Scientist: The target is a metal-sulfur cluster assembly factor from Bacteroidota, possibly a single domain of it: METKAPDTLERVLETLKYIIDPEIGINIVDLGLVYKVTAEEERIYIELTLTTKGCPMSGTITTATQQILKRMFPTHGIEVELVWWPMWSPELITDEGRRQLDKM

The starting nanobody, numbered sequentially along the chain: QVQLQESGGGLVQAGGSLRLSCAASGSIFSRAAMGWYRQAPGKQREFVAISQVVLIAYAGSVKGRFTISRDNAKNTVYLQMNSLEPEDTAVYYCNVKIDGVRYWGQGTQVTVSA

A model of the two together, with the target as the first chain:
Amino acid sequence: METKAPDTLERVLETLKYIIDPEIGINIVDLGLVYKVTAEEERIYIELTLTTKGCPMSGTITTATQQILKRMFPTHGIEVELVWWPMWSPELITDEGRRQLDKM
Amino acid sequence: QVQLQESGGGLVQAGGSLRLSCAASGSIFSRAAMGWYRQAPGKQREFVAISQVVLIAYAGSVKGRFTISRDNAKNTVYLQMNSLEPEDTAVYYCNVKIDGVRYWGQGTQVTVSA
Repeated sequence: METKAPDTLERVLETLKYIIDPEIGINIVDLGLVYKVTAEEERIYIELTLTTKGCPMSGTITTATQQILKRMFPTHGIEVELVWWPMWSPELITDEGRRQLDKM
Repeated sequence: QVQLQESGGGLVQAGGSLRLSCAASGSIFSRAAMGWYRQAPGKQREFVAISQVVLIAYAGSVKGRFTISRDNAKNTVYLQMNSLEPEDTAVYYCNVKIDGVRYWGQGTQVTVSA
């Protein structure tokens, strides 16, 4: 059997790509909304931002992030924090995010 | 074709510091994910740190002690390792992911003595 145990940090980052910003249609990692990830033995800590401060979707994205991480990592405490500094700008979009935007 | 060259490894006593460098040949990788992995004897390779645009991620075991940084003009990523412990002993590998393909360096040995 050639099974390899997945790295927790890698699994967290891939899981975050399932969360789509509903305004733009790009996942939050490639849109540059994830500022910090720390994957500890029993704790996962995430810092997120949004493209606009005061966006009505802020609670939705934060809740979706907590819910999917709790489902995928049931033995970890999940902390998700919204941060506003540095202010998000399109320059934070990854190469993959830019490629997806070009297809739209 | 991407080639990665790590440097900066060596022998250091516990509590000491080292700075690893990884230079990428060819293209400038300003928006690509670049990172550091390590593999200790008898263990599987593990993620240490990743940098992609604004995103910075660390394994919990190195939080507060290690800092990843990039110099896009030199196409180089760094790992500043402070407060080193014997448990940090490993071969450290640089990595970049481009279009779904991971490219790896040959590794640099870091050994932390008690």

Colleague: Every structure and outcome here is a model's prediction, with nothing measured.

Scientist: What does R31Q/A32L/V54N/R102K do to the binder?

Colleague: It scores below the start. These swaps span all three CDR loops, but neither version settles convincingly on the target, so contacts can't explain the difference.

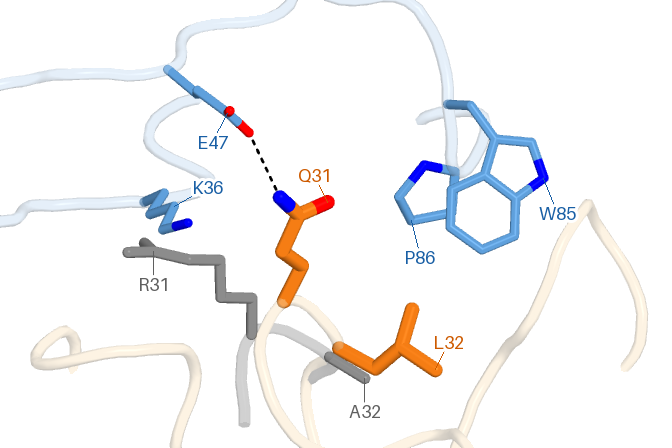
R31Q/A32L near target Lys36, Glu47, Trp85 and Pro86, the old binder overlaid on the new pose, with old side chains gray, new ones orange and target residues blue. Only one of the repeated predictions is pictured each time, with dashes for its possible hydrogen bonds; only those that persist from model to model count as bonds in the text.

Scientist: What about L55P in CDR2?

Colleague: A predicted loss. Proline restricts the backbone and removes a hydrogen-bond donor, but without a reliable pose I can't say whether that matters.

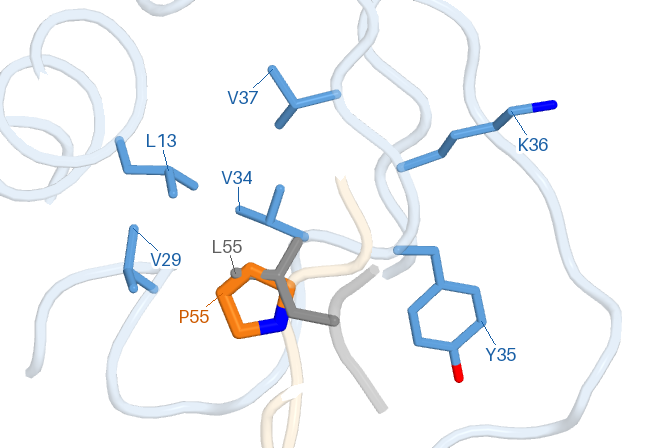
L55P with target Val29 and Val34 through Val37.

Scientist: And A57Y, in the same loop?

Colleague: It is predicted to be harmful. A methyl group becomes a large aromatic ring, and the binder's placement stays uncertain.

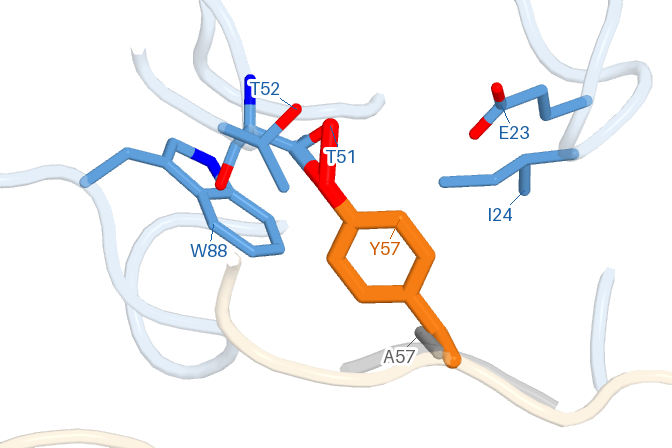
A57Y overlaid near target Glu23, Ile24 and Trp88.

Scientist: How does R31K/V53S/V54G/I56E fare?

Colleague: It is less likely to bind, by the model. CDR1 keeps its positive charge while CDR2 gives up three hydrophobic side chains, and no clear interface emerges.

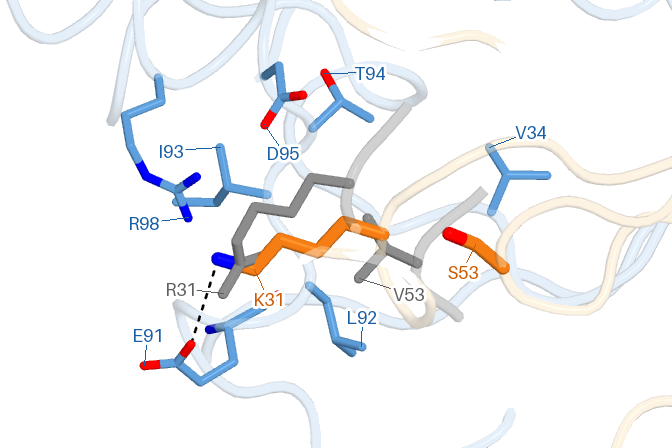
R31K/V53S with target Glu91 through Asp95.

Scientist: R31W/I50V/L55D/Y58F?

Colleague: That scores below the start. It adds an aromatic ring to CDR1 and an acid to CDR2, though there are no dependable contacts to interpret.

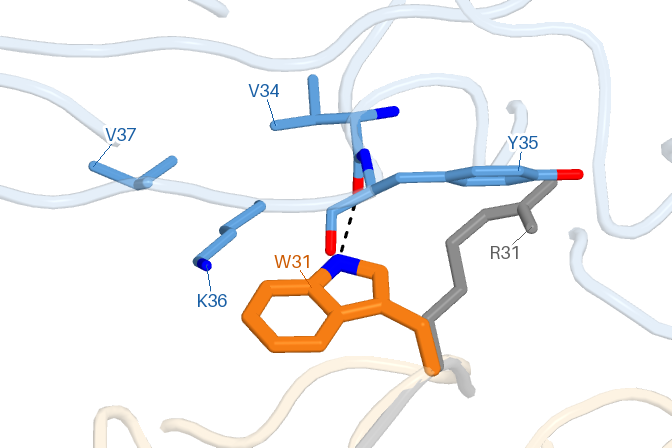
R31W overlaid near target Val34 through Val37.

Scientist: What happens with R31Y/L55Q?

Colleague: The pair is a predicted loss. CDR1 loses a charge and CDR2 becomes more polar, with the docking still unresolved.

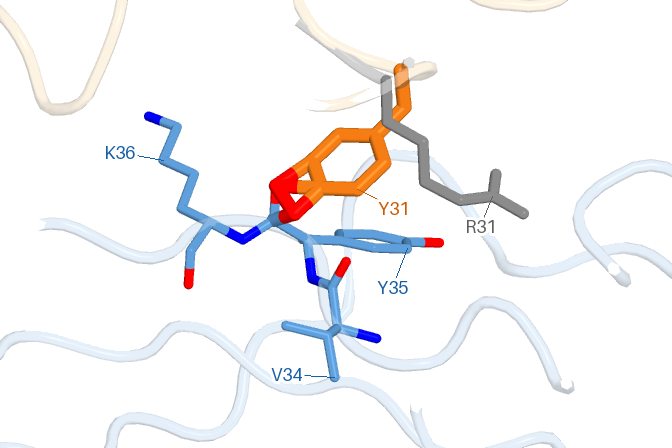
R31Y overlaid near target Val34, Tyr35 and Lys36.

Scientist: And I50L/V53P/L55I/Y58I?

Colleague: This mutant is predicted to be harmful. Reshaping CDR2 with nonpolar residues yields no trustworthy pose, so the start remains the working design.

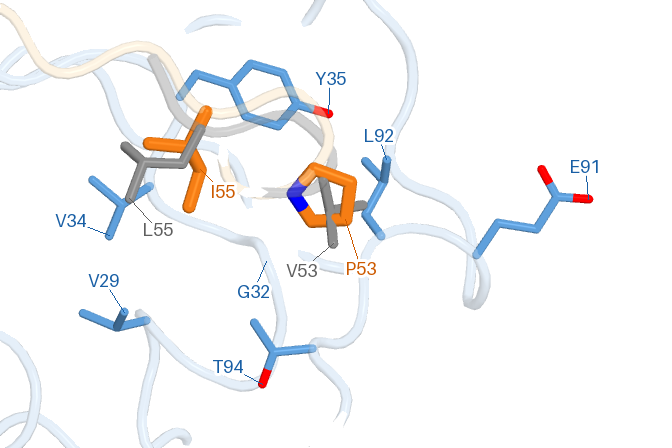
L55I/V53P with target Val34, Tyr35, Leu92 and Thr94.

Scientist: What does Q52E/I98R do?

Colleague: It brings a large predicted gain and becomes the working design, now with a well-defined pose. The binder's Glu52, in CDR2, rests against target Thr94, although it also sits near the like charge of target Asp30. The binder's Arg98, in CDR3, has no lasting contact. Those contacts don't explain the gain, and neither swap can be credited alone.

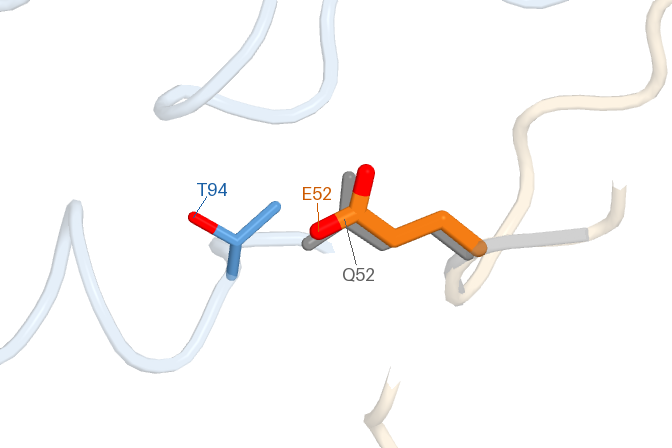
Q52E beside target Thr94.

Scientist: From there, R31G/V54T/A57S/D99Y?

Colleague: A large predicted loss, and the pose is no longer reliable. The binder's Arg31 had a salt bridge with target Asp95 and hydrogen bonds to the backbone of target Glu91 and Ile93, which a glycine has no side chain to supply. Binder Val54 lay against target Tyr35 and Leu92, and binder Ala57 against target Leu9 and Val37. Hydroxyl groups may suit those greasy surfaces poorly. Binder Asp99 had no persistent partner.

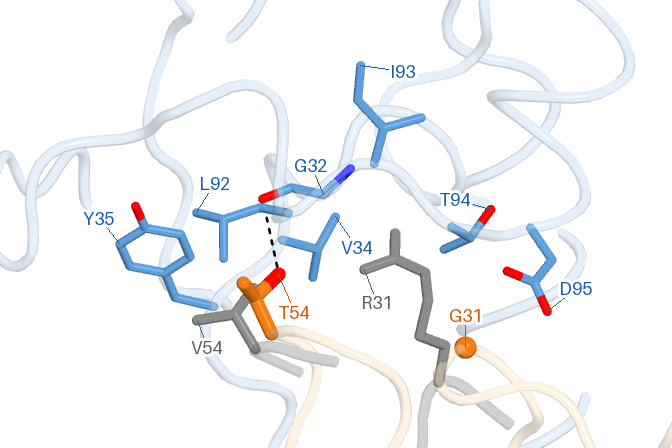
V54T/R31G with target Tyr35, Leu92, Ile93 and Asp95.

Scientist: What about I28N in CDR1?

Colleague: It is predicted to be helpful, and it carries forward. Neither side chain touches the target consistently, so any effect is probably indirect, perhaps on the loop's shape.

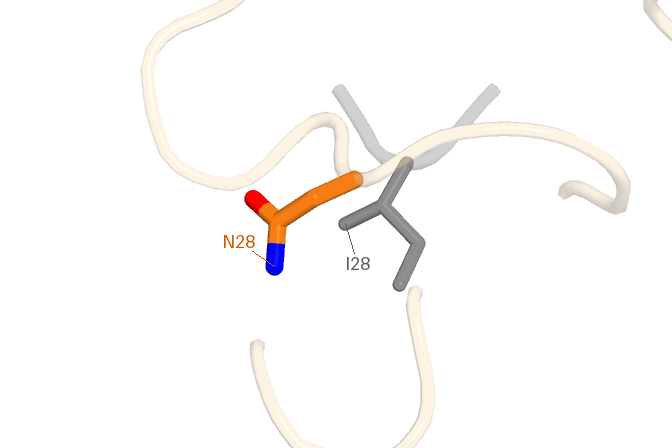
I28N, with no target residue close enough to draw.

Scientist: And A57L?

Colleague: It scores far below the working design. The binder's Ala57 nestles against target Leu9, Leu13 and Val37, and with leucine the pose becomes uncertain. The chemistry matches, so I infer that there is too little room for the larger side chain.

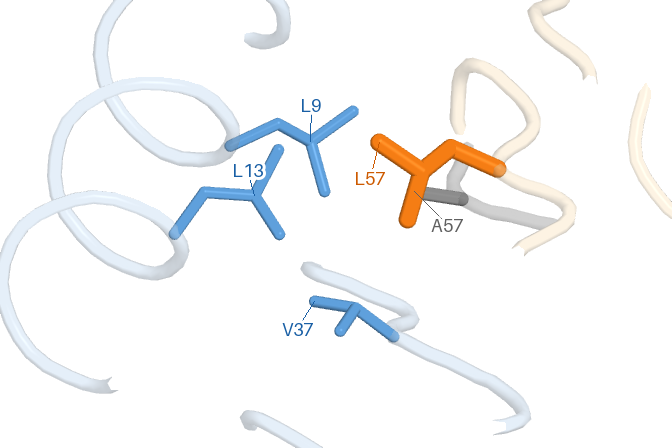
A57L with target Leu9, Leu13 and Val37.

Scientist: How does E52D/V53P come out?

Colleague: Much less likely to bind, by the model, and without a clear placement. Binder Glu52 and Val53 both touched target Thr94, and the valine also met target Leu92. The shorter acid may not reach, or proline may distort the loop.

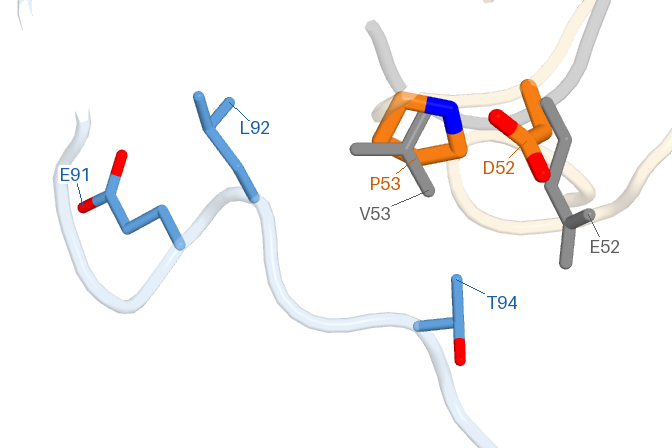
E52D/V53P overlaid on the earlier pose, with target Glu91, Leu92 and Thr94.

Scientist: E52H/V53G/V54A/I56E?

Colleague: That is predicted to be very harmful, with no dependable pose. Besides replacing binder Glu52, it trims both valines that covered target Leu92, which plausibly costs packing. Binder Ile56 had paired its backbone with target Tyr35 and Val37, but its swap can't be judged separately here.

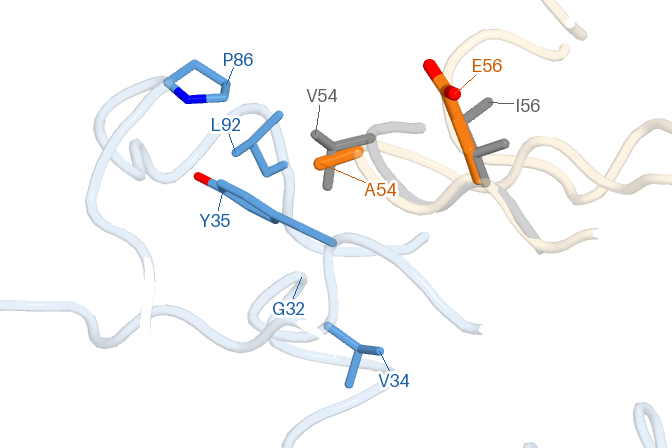
V54A/I56E with target Val34, Tyr35 and Leu92.

Scientist: What does R31E do by itself?

Colleague: It gives a large predicted loss, and the docking becomes doubtful. The binder's arginine donated hydrogen bonds to the backbone of target Glu91 and Ile93 and paired with target Asp95. Glutamate can't donate those bonds and would repel that acid. This apparently outweighs any relief of repulsion from the target's nearby Arg98.

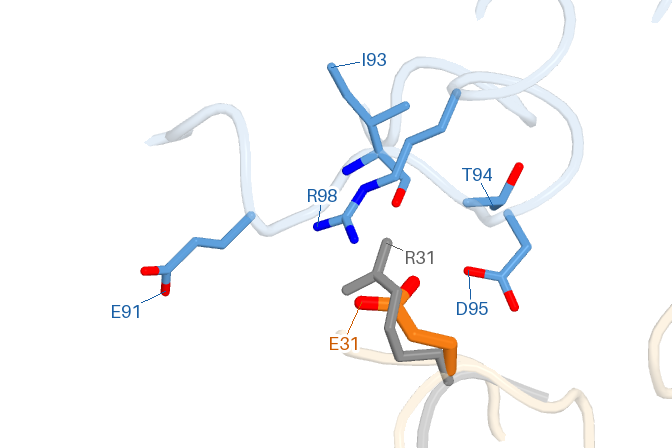
R31E overlaid on the earlier pose, with target Glu91, Ile93, Asp95 and Arg98.

Scientist: And A32N, next door?

Colleague: It scores above the working design and replaces it. The binder's alanine had no stable contact, whereas Asn32 leans on target Asp95 and hydrogen-bonds to it, a likely source of the gain. Binder Arg31 trades its salt bridge with that acid for a backbone hydrogen bond, and the binder's Arg98 takes up the salt bridge. Less favorably, binder Asp99 now lies near the same acid, and binder Ala57 loses touch with target Leu13.

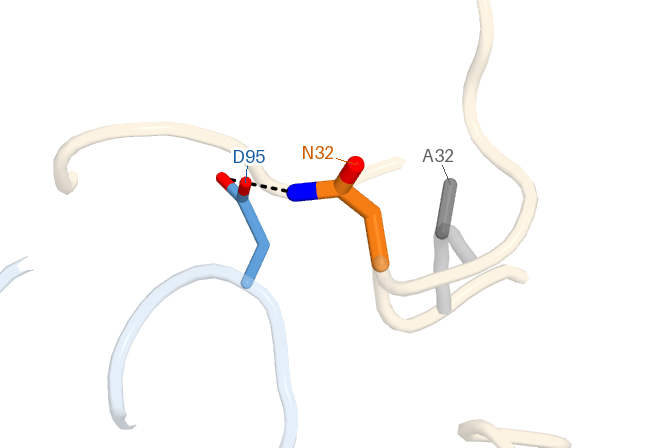
A32N beside target Asp95.

Scientist: What about L55Y?

Colleague: The mutant is far less likely to bind, by the model. Binder Leu55 lay against target Val34 and Lys36, and tyrosine leaves no convincing pose. Its rigid ring may fit that surface poorly.

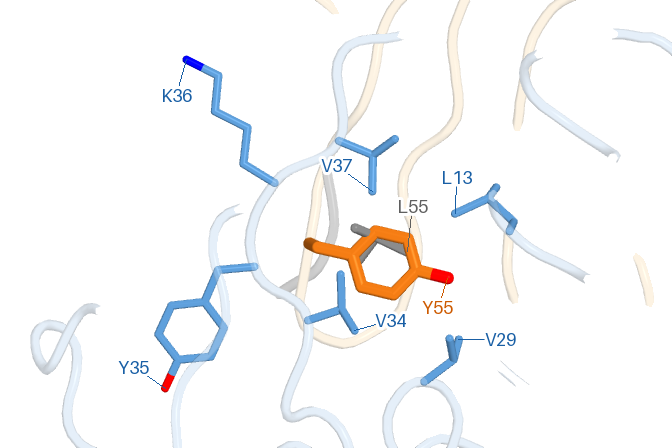
L55Y overlaid on the earlier pose, with target Val34 through Val37.

Scientist: And V54A/A57I?

Colleague: A large predicted loss, with the interface no longer defined. The binder's position 54 offers less surface to target Tyr35 and Leu92, while position 57 puts more bulk against target Leu9 and Val37. Crowding would agree with A57L, but either swap could contribute.

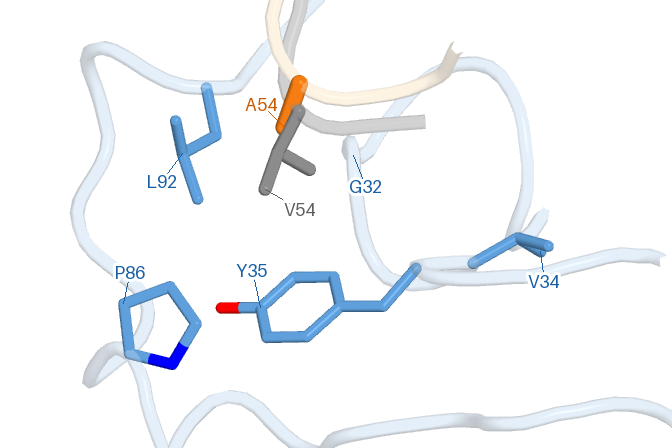
V54A with target Val34, Tyr35 and Leu92.

Scientist: How does N32Y/E52Q/I56T/K97L do?

Colleague: It scores far below the working design and can't be placed reliably. It replaces the asparagine bonded to target Asp95, reverts the glutamate beside target Thr94, and alters a residue whose backbone paired with target Tyr35 and Val37. It also removes binder Lys97, in CDR3, which formed a salt bridge with target Glu14 despite target Lys17 nearby. The causes can't be separated.

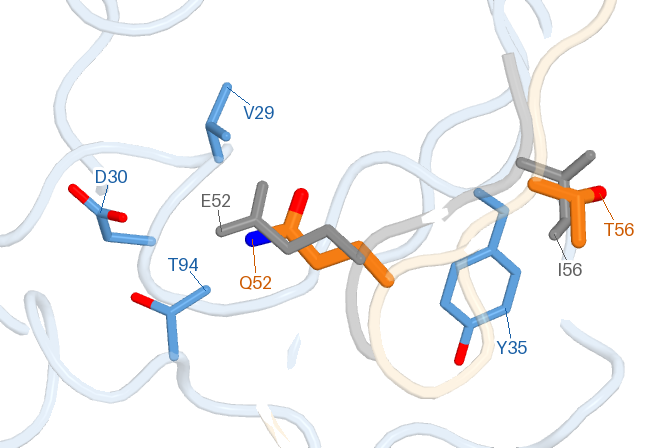
I56T/E52Q with target Asp30, Tyr35 and Thr94.

Scientist: And N32H/V54I/I56E/D99N?

Colleague: That is predicted to be helpful, so it is kept. Binder His32 preserves the hydrogen bond to target Asp95, and binder Ile54 offers a larger hydrophobic group to target Tyr35 and Leu92. Binder Glu56 retains the backbone pairing with target Tyr35 and Val37, so glutamate is tolerated here despite appearing in earlier losing mutants.

Binder Asn99 exchanges a salt bridge with target Arg99 for a hydrogen bond, and sheds the repulsion from target Asp95 and Glu96. Elsewhere, the binder's Arg98 loses its salt bridge, its Ala57 regains target Leu13, and its Arg45 meets the like-charged target Lys4. No single swap can claim the gain.

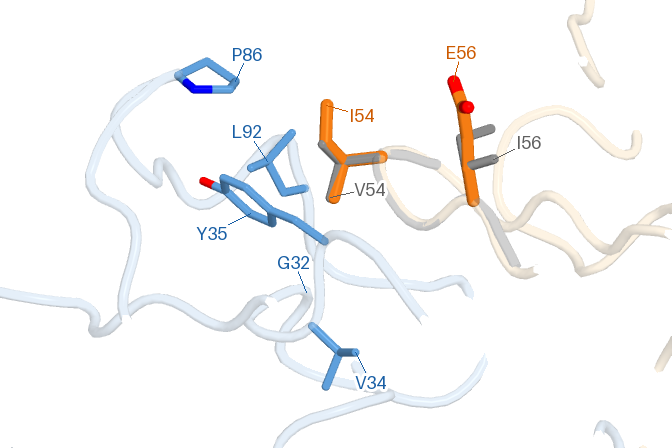
V54I/I56E with target Val34, Tyr35 and Leu92.

Scientist: Which design is best overall?

Colleague: That last one, which carries I28N/A32H/Q52E/V54I/I56E/I98R/D99N. It scores far above the start and has a confidently predicted interface: QVQLQESGGGLVQAGGSLRLSCAASGSNFSRHAMGWYRQAPGKQREFVAISEVILEAYAGSVKGRFTISRDNAKNTVYLQMNSLEPEDTAVYYCNVKRNGVRYWGQGTQVTVSA

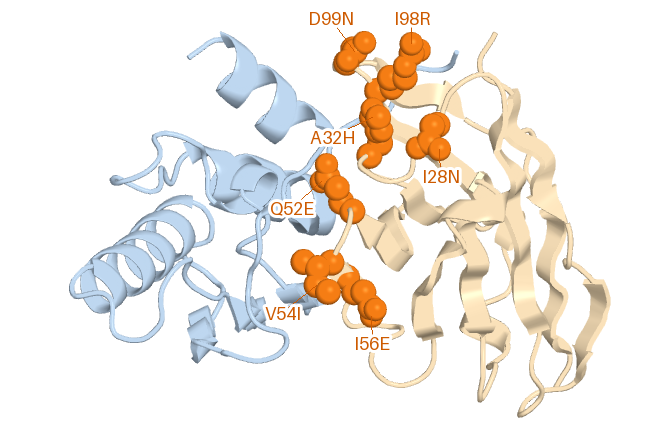
The final complex, with the target pale blue, the binder pale orange and side chains that differ from the start as orange spheres.

Scientist: So what does this target want from a binder?

Colleague: The predictions favor a CDR2 that runs along the target's strand, with binder Glu56, Tyr58 and framework Gly60 making backbone hydrogen bonds to target Tyr35, Val37 and Ala39. Around it they favor aliphatic binder side chains: valine at 53 and valine or isoleucine at 54 over target Leu92, leucine at 55, and a small alanine at 57. Binder Ile50 and Phe47 add packing on target Leu9.

In CDR1 they favor arginine at 31 and a hydrogen-bonding asparagine or histidine at 32, facing target Asp95. Glu52 and Arg98 are worth keeping together in the binder, though their roles are unclear. Binder Lys63, Lys97 and Arg102 pair with target Glu40, Glu14 and Glu10, but none was tested alone.

The clearest things to avoid in the binder are an acid at 31, tyrosine at 55 and bulk at 57. Shrinking 53 or 54 also looks unfavorable, although that evidence comes only from combined swaps.